Substitutions in a minibinder against a pyridoxamine 5'-phosphate oxidase domain protein

The target was the pyridoxamine 5'-phosphate oxidase N-terminal domain-containing protein from Eubacteriales.

Target sequence: MNLMSKELNFIKENPMGFLATTDESGKPRVRGWGIMIDEENRIVFGTSNKKKVFRQLKANPHAEWIAMAKDYSTLRVSGDVVFEEDMQTKLNIIEKTPVIKKLYTGREDELEIFYLENIEYDWFEMKMEFQKK

Starting binder sequence: GPLRFANLAELDAYLDELADRYAAAIKERFPSSDAEPAGAQKLFMQFISFQRMLRDIAERHGNGAFVVTDEQLEEFRREYL

Computed backbone of the complex, before any changes:
Amino acid sequence: MNLMSKELNFIKENPMGFLATTDESGKPRVRGWGIMIDEENRIVFGTSNKKKVFRQLKANPHAEWIAMAKDYSTLRVSGDVVFEEDMQTKLNIIEKTPVIKKLYTGREDELEIFYLENIEYDWFEMKMEFQKK
Amino acid sequence: GPLRFANLAELDAYLDELADRYAAAIKERFPSSDAEPAGAQKLFMQFISFQRMLRDIAERHGNGAFVVTDEQLEEFRREYL
Repeated sequence: MNLMSKELNFIKENPMGFLATTDESGKPRVRGWGIMIDEENRIVFGTSNKKKVFRQLKANPHAEWIAMAKDYSTLRVSGDVVFEEDMQTKLNIIEKTPVIKKLYTGREDELEIFYLENIEYDWFEMKMEFQKK
Repeated sequence: GPLRFANLAELDAYLDELADRYAAAIKERFPSSDAEPAGAQKLFMQFISFQRMLRDIAERHGNGAFVVTDEQLEEFRREYL
């Protein structure tokens, strides 16, 4: 049984955030992006290879994700992007995830899955002043 | 109202139909483009989070019959807003 860190718990409670990338000319780009956590507690992202962000990540495989909870606690997650290269593994993900299957049936070769490696977390926990000792 | 499932097969059928509705909404409102609008990701993650909640509840009931109460559905809605 895998123990879940506070960072993974935060992500499961606040899965919708923003992912920053670097485009081919070195400029920052950002968009809304939801994180998925797989059965092995890996951070997993999916995209289409028709999107600009795919080319950005192929050219510059470094990304940072951020989310803020309702209490303004924030988590930043940065790492090195590694794309899943095995088509059968991608097909298995499609079969296990009904909404991905509905989106990509007939277009399975457009689905790209990537993970983060060498992850660094930057955590800010908001505490109310009246609660401090 | 509450959602009622007799078994895991009924839950899986419900999720399959729900996935159709979410995929259709994503395709209609956010057609393929170079842009990645935040709304498409929000709809996608709404489905993923809801599916996880339902499967967690099912597991707590041994994957037999269970009910998702109006209170649980409203709590999900509040957490997602």

All structures and binding effects here were computed rather than measured, and could be mistaken.

1. Q41F was made in the starting binder, which served as the template until a variant outperformed it. Gln41, on helix 2, lay against target Met16, Gly32 and Trp33 and hydrogen-bonded to the backbone of Gly34. The variant was predicted to associate less readily than the template. No reliable complex emerged, but a phenyl ring cannot make that hydrogen bond and may also have been too bulky.

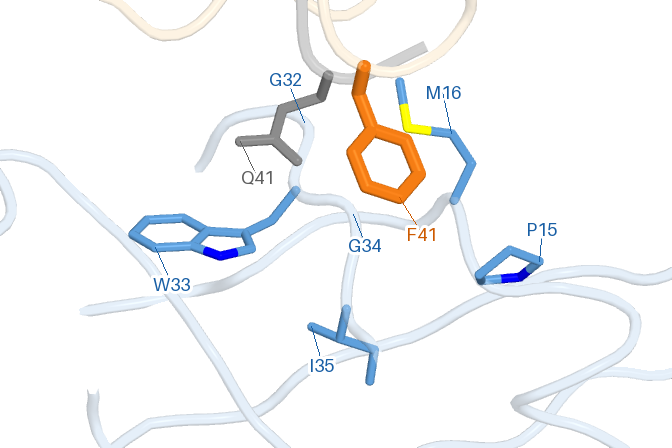
Q41F near target Met16, Gly32, Trp33 and Gly34, with the old side chain gray, the new one orange and target residues blue. Here and below, any dashes link polar atoms that lie close in one sampled model; the text goes by what most predictions agree on, which may be fewer bonds.

2. Y22F/E36Y changed Tyr22 on helix 1, which grazed target Val99, and Glu36 in the following loop, which rested against target Lys51. Set against the template, its computed binding was inferior. The binder could not be placed with confidence, and the cost of removing a hydroxyl could not be separated from that of trading a carboxylate for a ring.

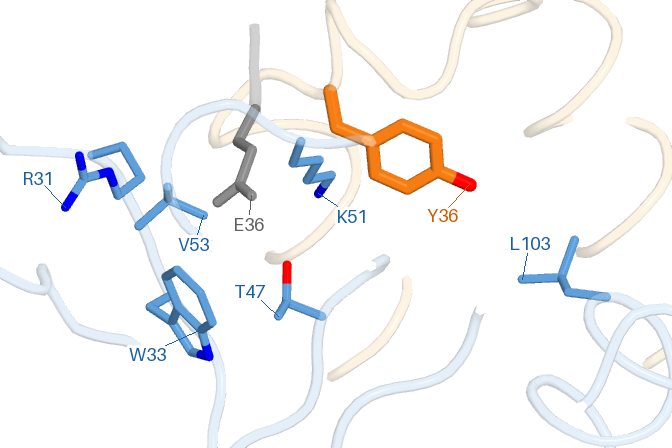
E36Y near target Arg31, Trp33, Lys51 and Val53.

3. I48V shortened a helix 2 side chain that only brushed target Thr97 and Val99. It likely tied on predicted binding, and Ile48 stayed. Valine made no persistent target contact, suggesting that the extra carbon of isoleucine had contributed little.

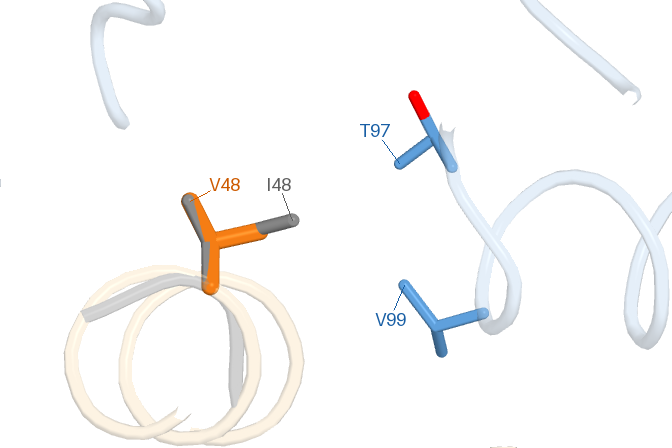
I48V beside target Thr97 and Val99.

4. D16G/Q41I replaced Asp16 on helix 1, which formed a salt bridge with target Lys102, and Gln41, the hydrogen-bond partner of target Gly34. The modelled variant was probably the weaker binder. It had no dependable pose. Both substitutions removed polar groups and glycine tends to destabilize helices, so either could have been responsible.

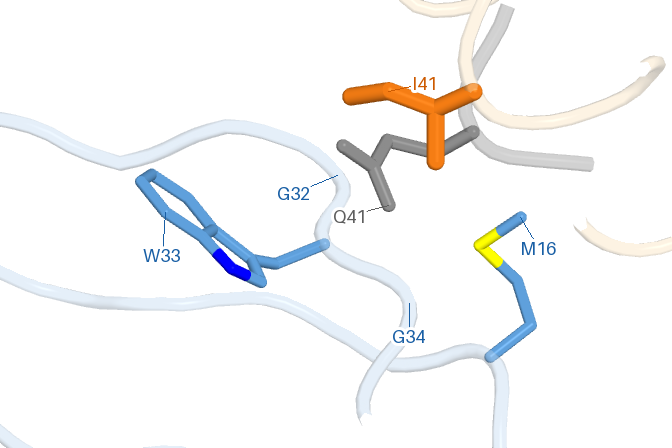
Q41I among target Met16, Gly32, Trp33 and Gly34.

5. A23I/Q51I altered Ala23 on helix 1, which sat against target Lys102 and Leu103, and Gln51 on helix 2, which just reached target Pro98. The variant was expected to associate less readily. Its placement was uncertain. A branched side chain may have crowded the space alanine occupied, although the two substitutions were not separated.

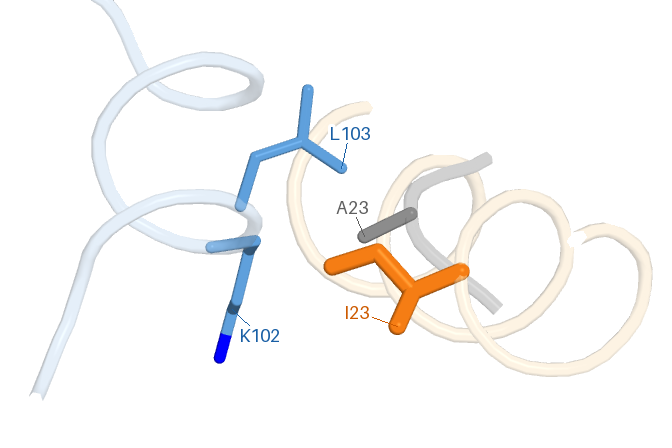
A23I beside target Lys102 and Leu103.

6. E79R reversed the charge of a helix 3 residue in glancing contact with target Lys70. Its predicted binding was superior, and it became the template. Arg79 still only grazed Lys70, but binder Tyr80 now hydrogen-bonded to the backbone of target Lys12 and lay against Pro15. The benefit may therefore have been indirect, through better seating of the neighboring tyrosine.

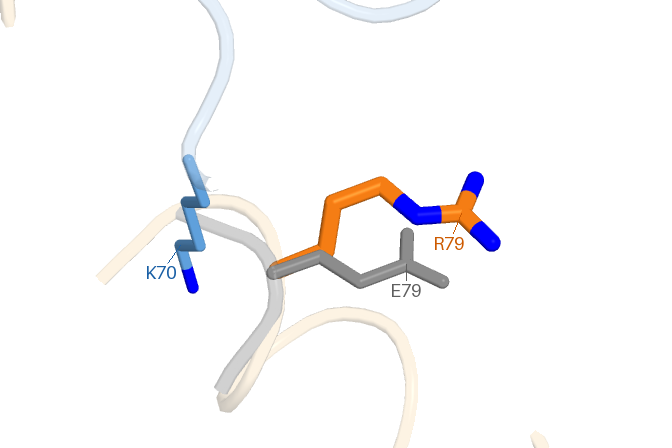
E79R near target Lys70.

7. S33P replaced a loop serine whose backbone hydrogen-bonded to target Lys51. The computed result was a likely tie, and the template was unchanged. Pro33 scarcely reached Lys51, while binder Asp34 lost its packing against target Lys52 and binder Gln41 drew away from target Gly32. A stiffer loop may have offset these losses.

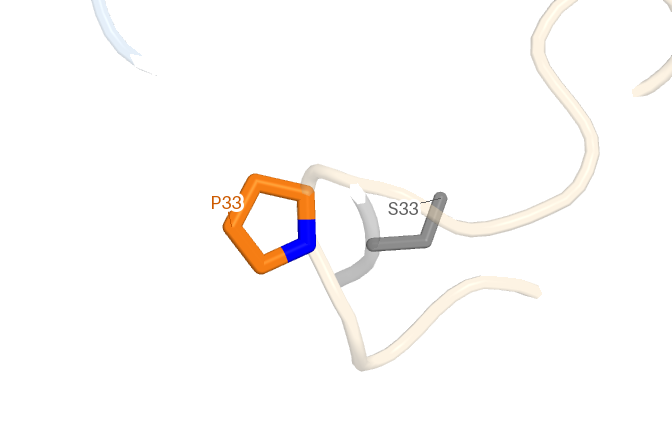
S33P, with the old binder laid onto the new pose and no target residue close enough to draw.

8. D16N/R78L changed Asp16, the salt-bridge partner of target Lys102, and Arg78 on helix 3, whose backbone bonded to target Lys70. The variant was modelled as an equally good binder and was not carried forward. Asn16 hydrogen-bonded to Lys102, Leu78 kept the backbone bond, and binder Glu36 gained contact with target Arg31. A neutral polar partner for Lys102 apparently sufficed.

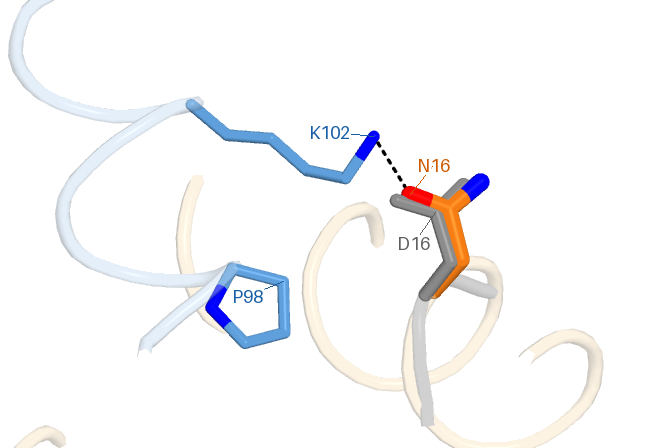
D16N near target Pro98 and Lys102.

9. Q41I, this time alone, removed the amide that bonded to the backbone of target Gly34. The variant was predicted to associate less readily than the template. Isoleucine kept the packing against target Met16, Gly32 and Trp33 but lacked the hydrogen bond. Filling the space was apparently not enough, perhaps because it covered a polar backbone group without offering a partner.

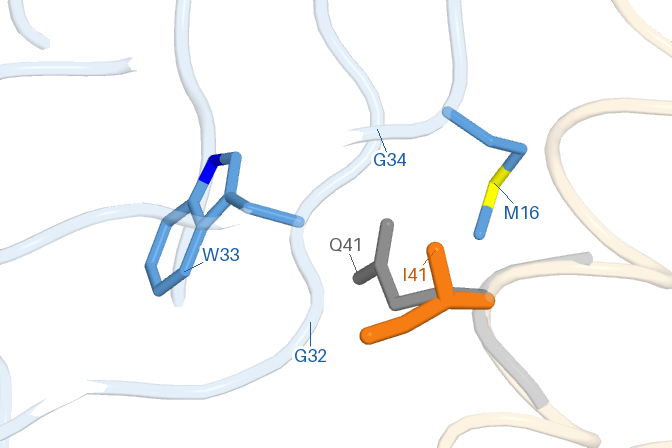
Q41I against target Met16, Gly32, Trp33 and Gly34.

10. A19L enlarged a helix 1 alanine nestled among target Pro98, Val99 and Lys102. Its computed binding was far inferior to the template's. No credible complex was obtained. Most likely the helix approached the target so closely here that a methyl group fitted, whereas leucine forced the surfaces apart.

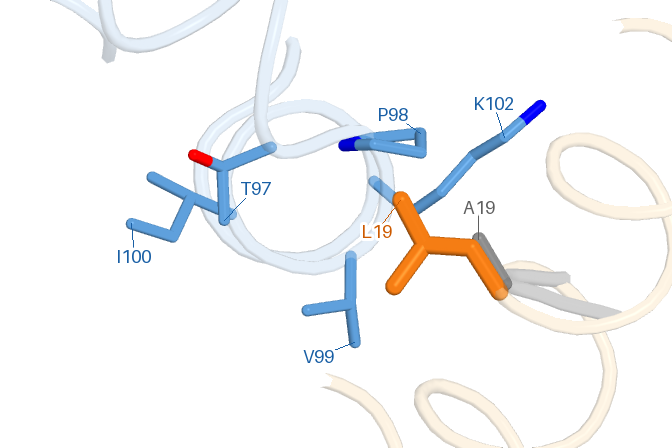
A19L laid onto the earlier design's pose, near target Pro98, Val99 and Lys102.

11. R52E reversed the charge of a helix 2 arginine lying against target Lys12. It likely tied on predicted binding, and binder Arg52 was retained. The glutamate only skimmed Lys12 and formed no salt bridge, so complementary charge seemed to offer little at this spot.

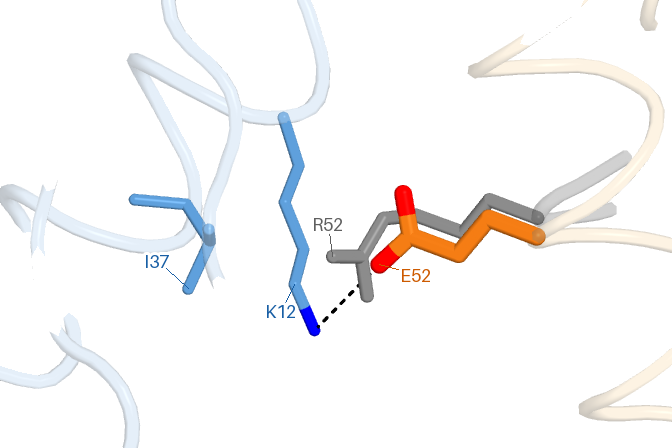
R52E near target Lys12 and Ile37.

12. Q41Y put a phenol in place of the glutamine bonded to target Gly34. The modelled variant was probably the weaker binder. Tyr41 still contacted target Met16, Gly32 and Trp33, but its hydroxyl did not restore the bond. Hydrogen bonds from binder Ser33, Arg78 and Tyr80 also disappeared, as though the larger ring had shifted the whole binder.

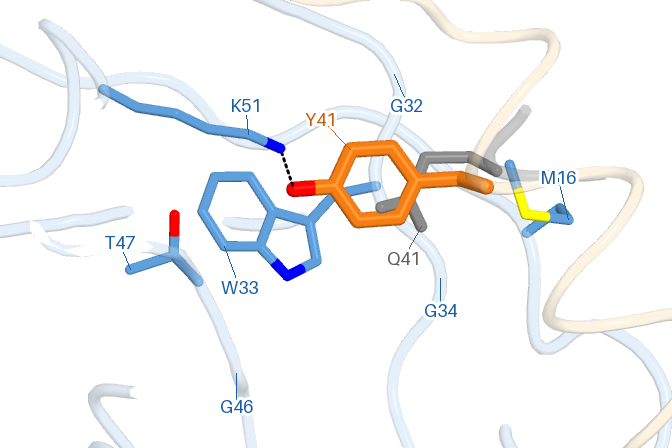
Q41Y among target Met16, Gly32, Trp33 and Gly34.

13. I26V/M45S trimmed Ile26 on helix 1, which contacted target Leu103, and Met45 on helix 2, which covered target Pro15 and Gly34. The variant was expected to associate as readily as the template and was not kept. Val26 had no lasting target contact, and binder Ala23 lost its packing and Lys27 its hydrogen bond. Meanwhile Ser45 met target Pro15 and Met16, and binder Phe44 and Tyr80 reached target Gly34 and Glu13, respectively. These gains may have balanced the loosening of helix 1.

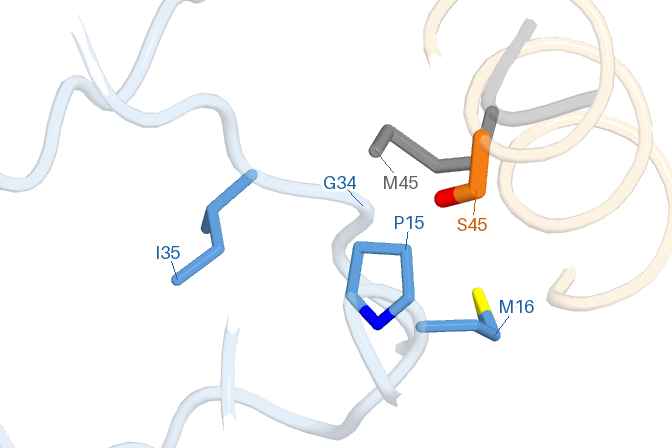
M45S near target Pro15, Met16, Gly34 and Ile35.

14. Q51W/R55W replaced binder Gln51 and Arg55 on helix 2, both of which hydrogen-bonded to the backbone of target Lys96 in the template. Predicted binding was far inferior. There was no trustworthy pose to inspect, but rigid indoles plausibly disrupted those bonds and crowded the target backbone. Neither substitution could be blamed individually.

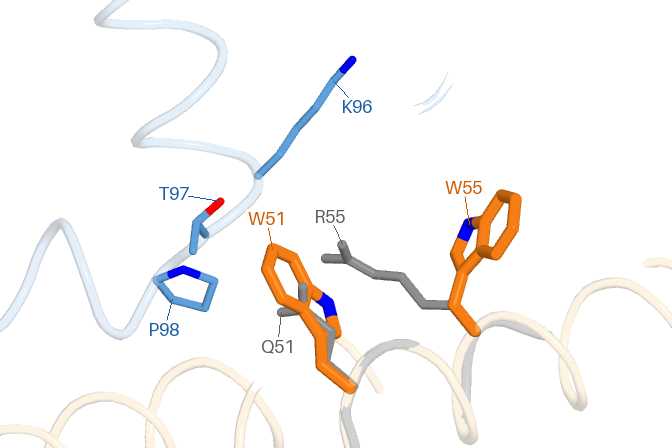
Q51W/R55W laid onto the earlier design's pose, beside target Lys96, Thr97 and Pro98.

15. S33P/A40E changed Ser33, with its backbone bond to target Lys51, and Ala40 on helix 2, which had no stable target contact. The pair likely won on computed binding and became the template. Glu40 formed a salt bridge with Lys51, and Pro33 settled against target Lys50. Binder Pro37 gained contact with target Arg31 and Trp33, and binder Ala38 with target Gly32, while binder Asp34, Gln41 and Arg78 gave up contacts. Since S33P alone had been neutral, the salt bridge probably mattered, possibly in cooperation with the proline.

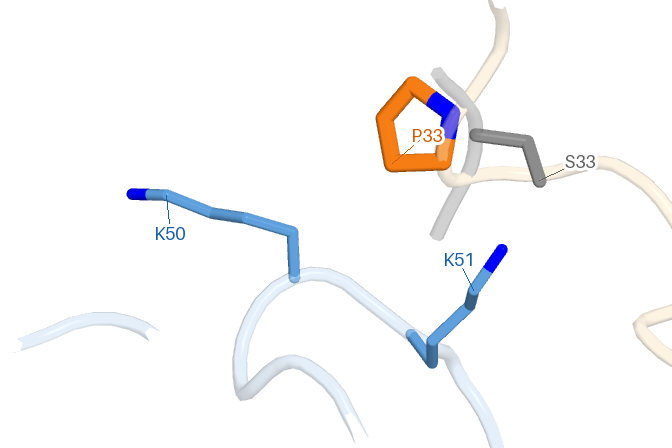
S33P near target Lys50 and Lys51, with the old binder laid onto the new pose.

16. D16I put a hydrophobic side chain where aspartate paired with target Lys102. The variant was predicted to be the weaker binder. Ile16 hardly reached the lysine, and binder Ala19 lost contact with it too, although the binder's Ala35 backbone gained a bond to target Lys51. Given the earlier tolerance of asparagine, this position seemed to need a polar group to hold Lys102 in place.

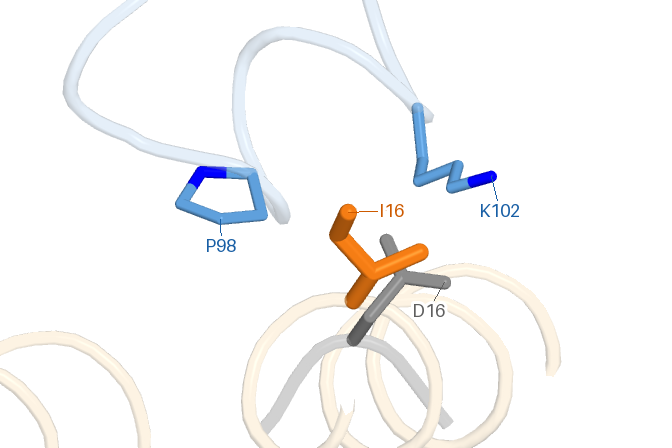
D16I near target Pro98 and Lys102.

17. S32D added a negative charge at a loop position that lightly touched target Lys51. The variant was computed to associate more readily and was carried forward. Asp32 itself made no consistent target contact. Binder Asp34 regained target Lys52, binder Ile48 reached target Thr97, binder Phe44 exchanged target Met36 for Leu103, and binder Pro37 left target Trp33. Longer-range attraction to the target's lysines or a changed loop conformation could have been the cause.

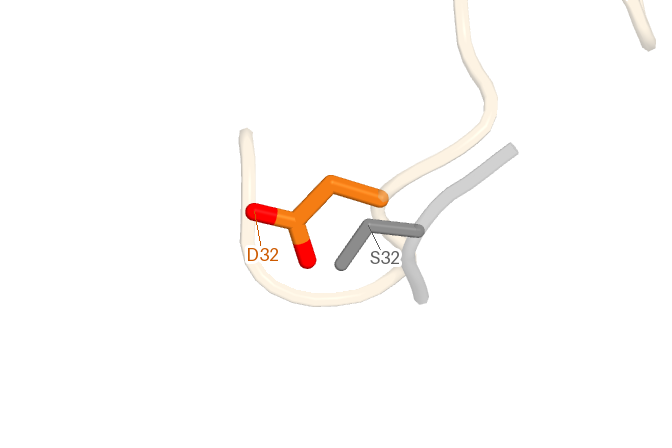
S32D, with no target residue close enough to draw.

18. D34T replaced a loop aspartate that lay against target Lys52, bonded to it through the binder backbone, and formed a salt bridge with target Arg55. Its predicted binding was superior, and it became the template. Thr34 only brushed target Lys50, Lys51 and Lys52. However, the binder's Ala35 backbone now bonded to Lys51, while binder Glu36 leaned on that lysine and bonded to the Lys52 backbone. Releasing the aspartate's contacts may have let the adjoining loop fit better.

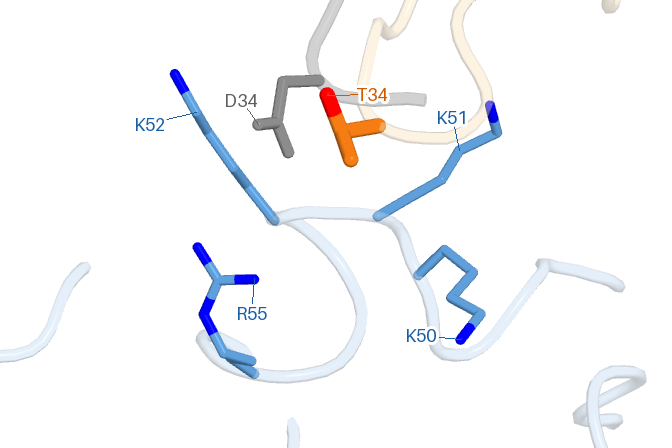
D34T near target Lys50, Lys51, Lys52 and Arg55.

19. Y22F, now alone, removed the hydroxyl from the helix 1 tyrosine that grazed target Val99. It likely lost on modelled binding, and Tyr22 stayed. Phenylalanine touched Val99 just as lightly, so the contacts did not explain the result.

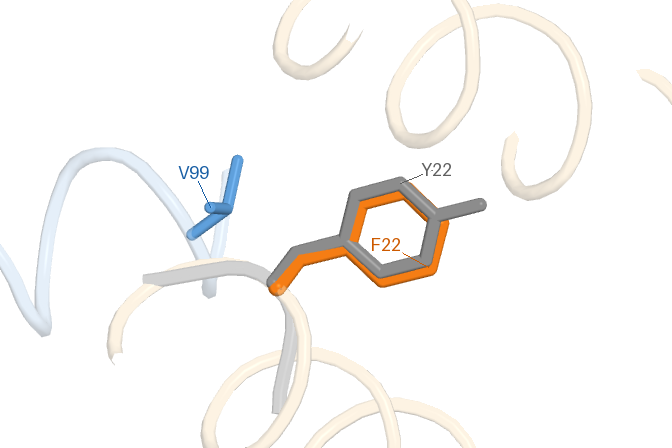
Y22F beside target Val99.

The best design was variant 18, carrying S32D/S33P/D34T/A40E/E79R. It was predicted to bind far better than the starting binder, with a confidently modelled interface.

Final binder sequence: GPLRFANLAELDAYLDELADRYAAAIKERFPDPTAEPAGEQKLFMQFISFQRMLRDIAERHGNGAFVVTDEQLEEFRRRYL

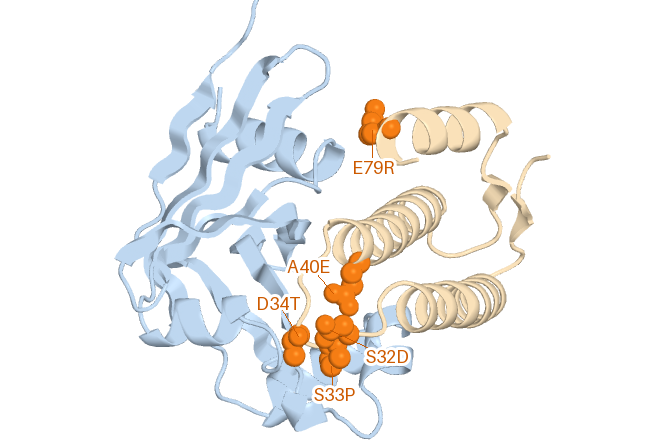
The final complex, with the target pale blue, the binder pale orange and side chains that differ from the start as orange spheres.

The predictions favored a binder with glutamine at position 41, bonding to the backbone of target Gly34. Around it, binder Phe44, Met45, Phe47 and Ile48 covered a largely nonpolar surface including target Met16, Met36, Pro98 and Val99, although smaller residues were tolerated at 45 and 48. On helix 1, the preferences were a polar partner for target Lys102 at 16, alanine at 19 and perhaps 23, and tyrosine at 22. Facing target Lys50 to Lys52, the favored combination was binder Glu40 with a loop carrying Asp32, Pro33, Thr34 and Glu36. On helix 3, arginine was preferred at 79, where it finally rested against target Glu13, with binder Tyr80 alongside on target Pro15. The predictions argued against aromatic or aliphatic replacements for binder Gln41, a hydrophobic residue at 16, extra bulk at 19, and paired tryptophans at 51 and 55.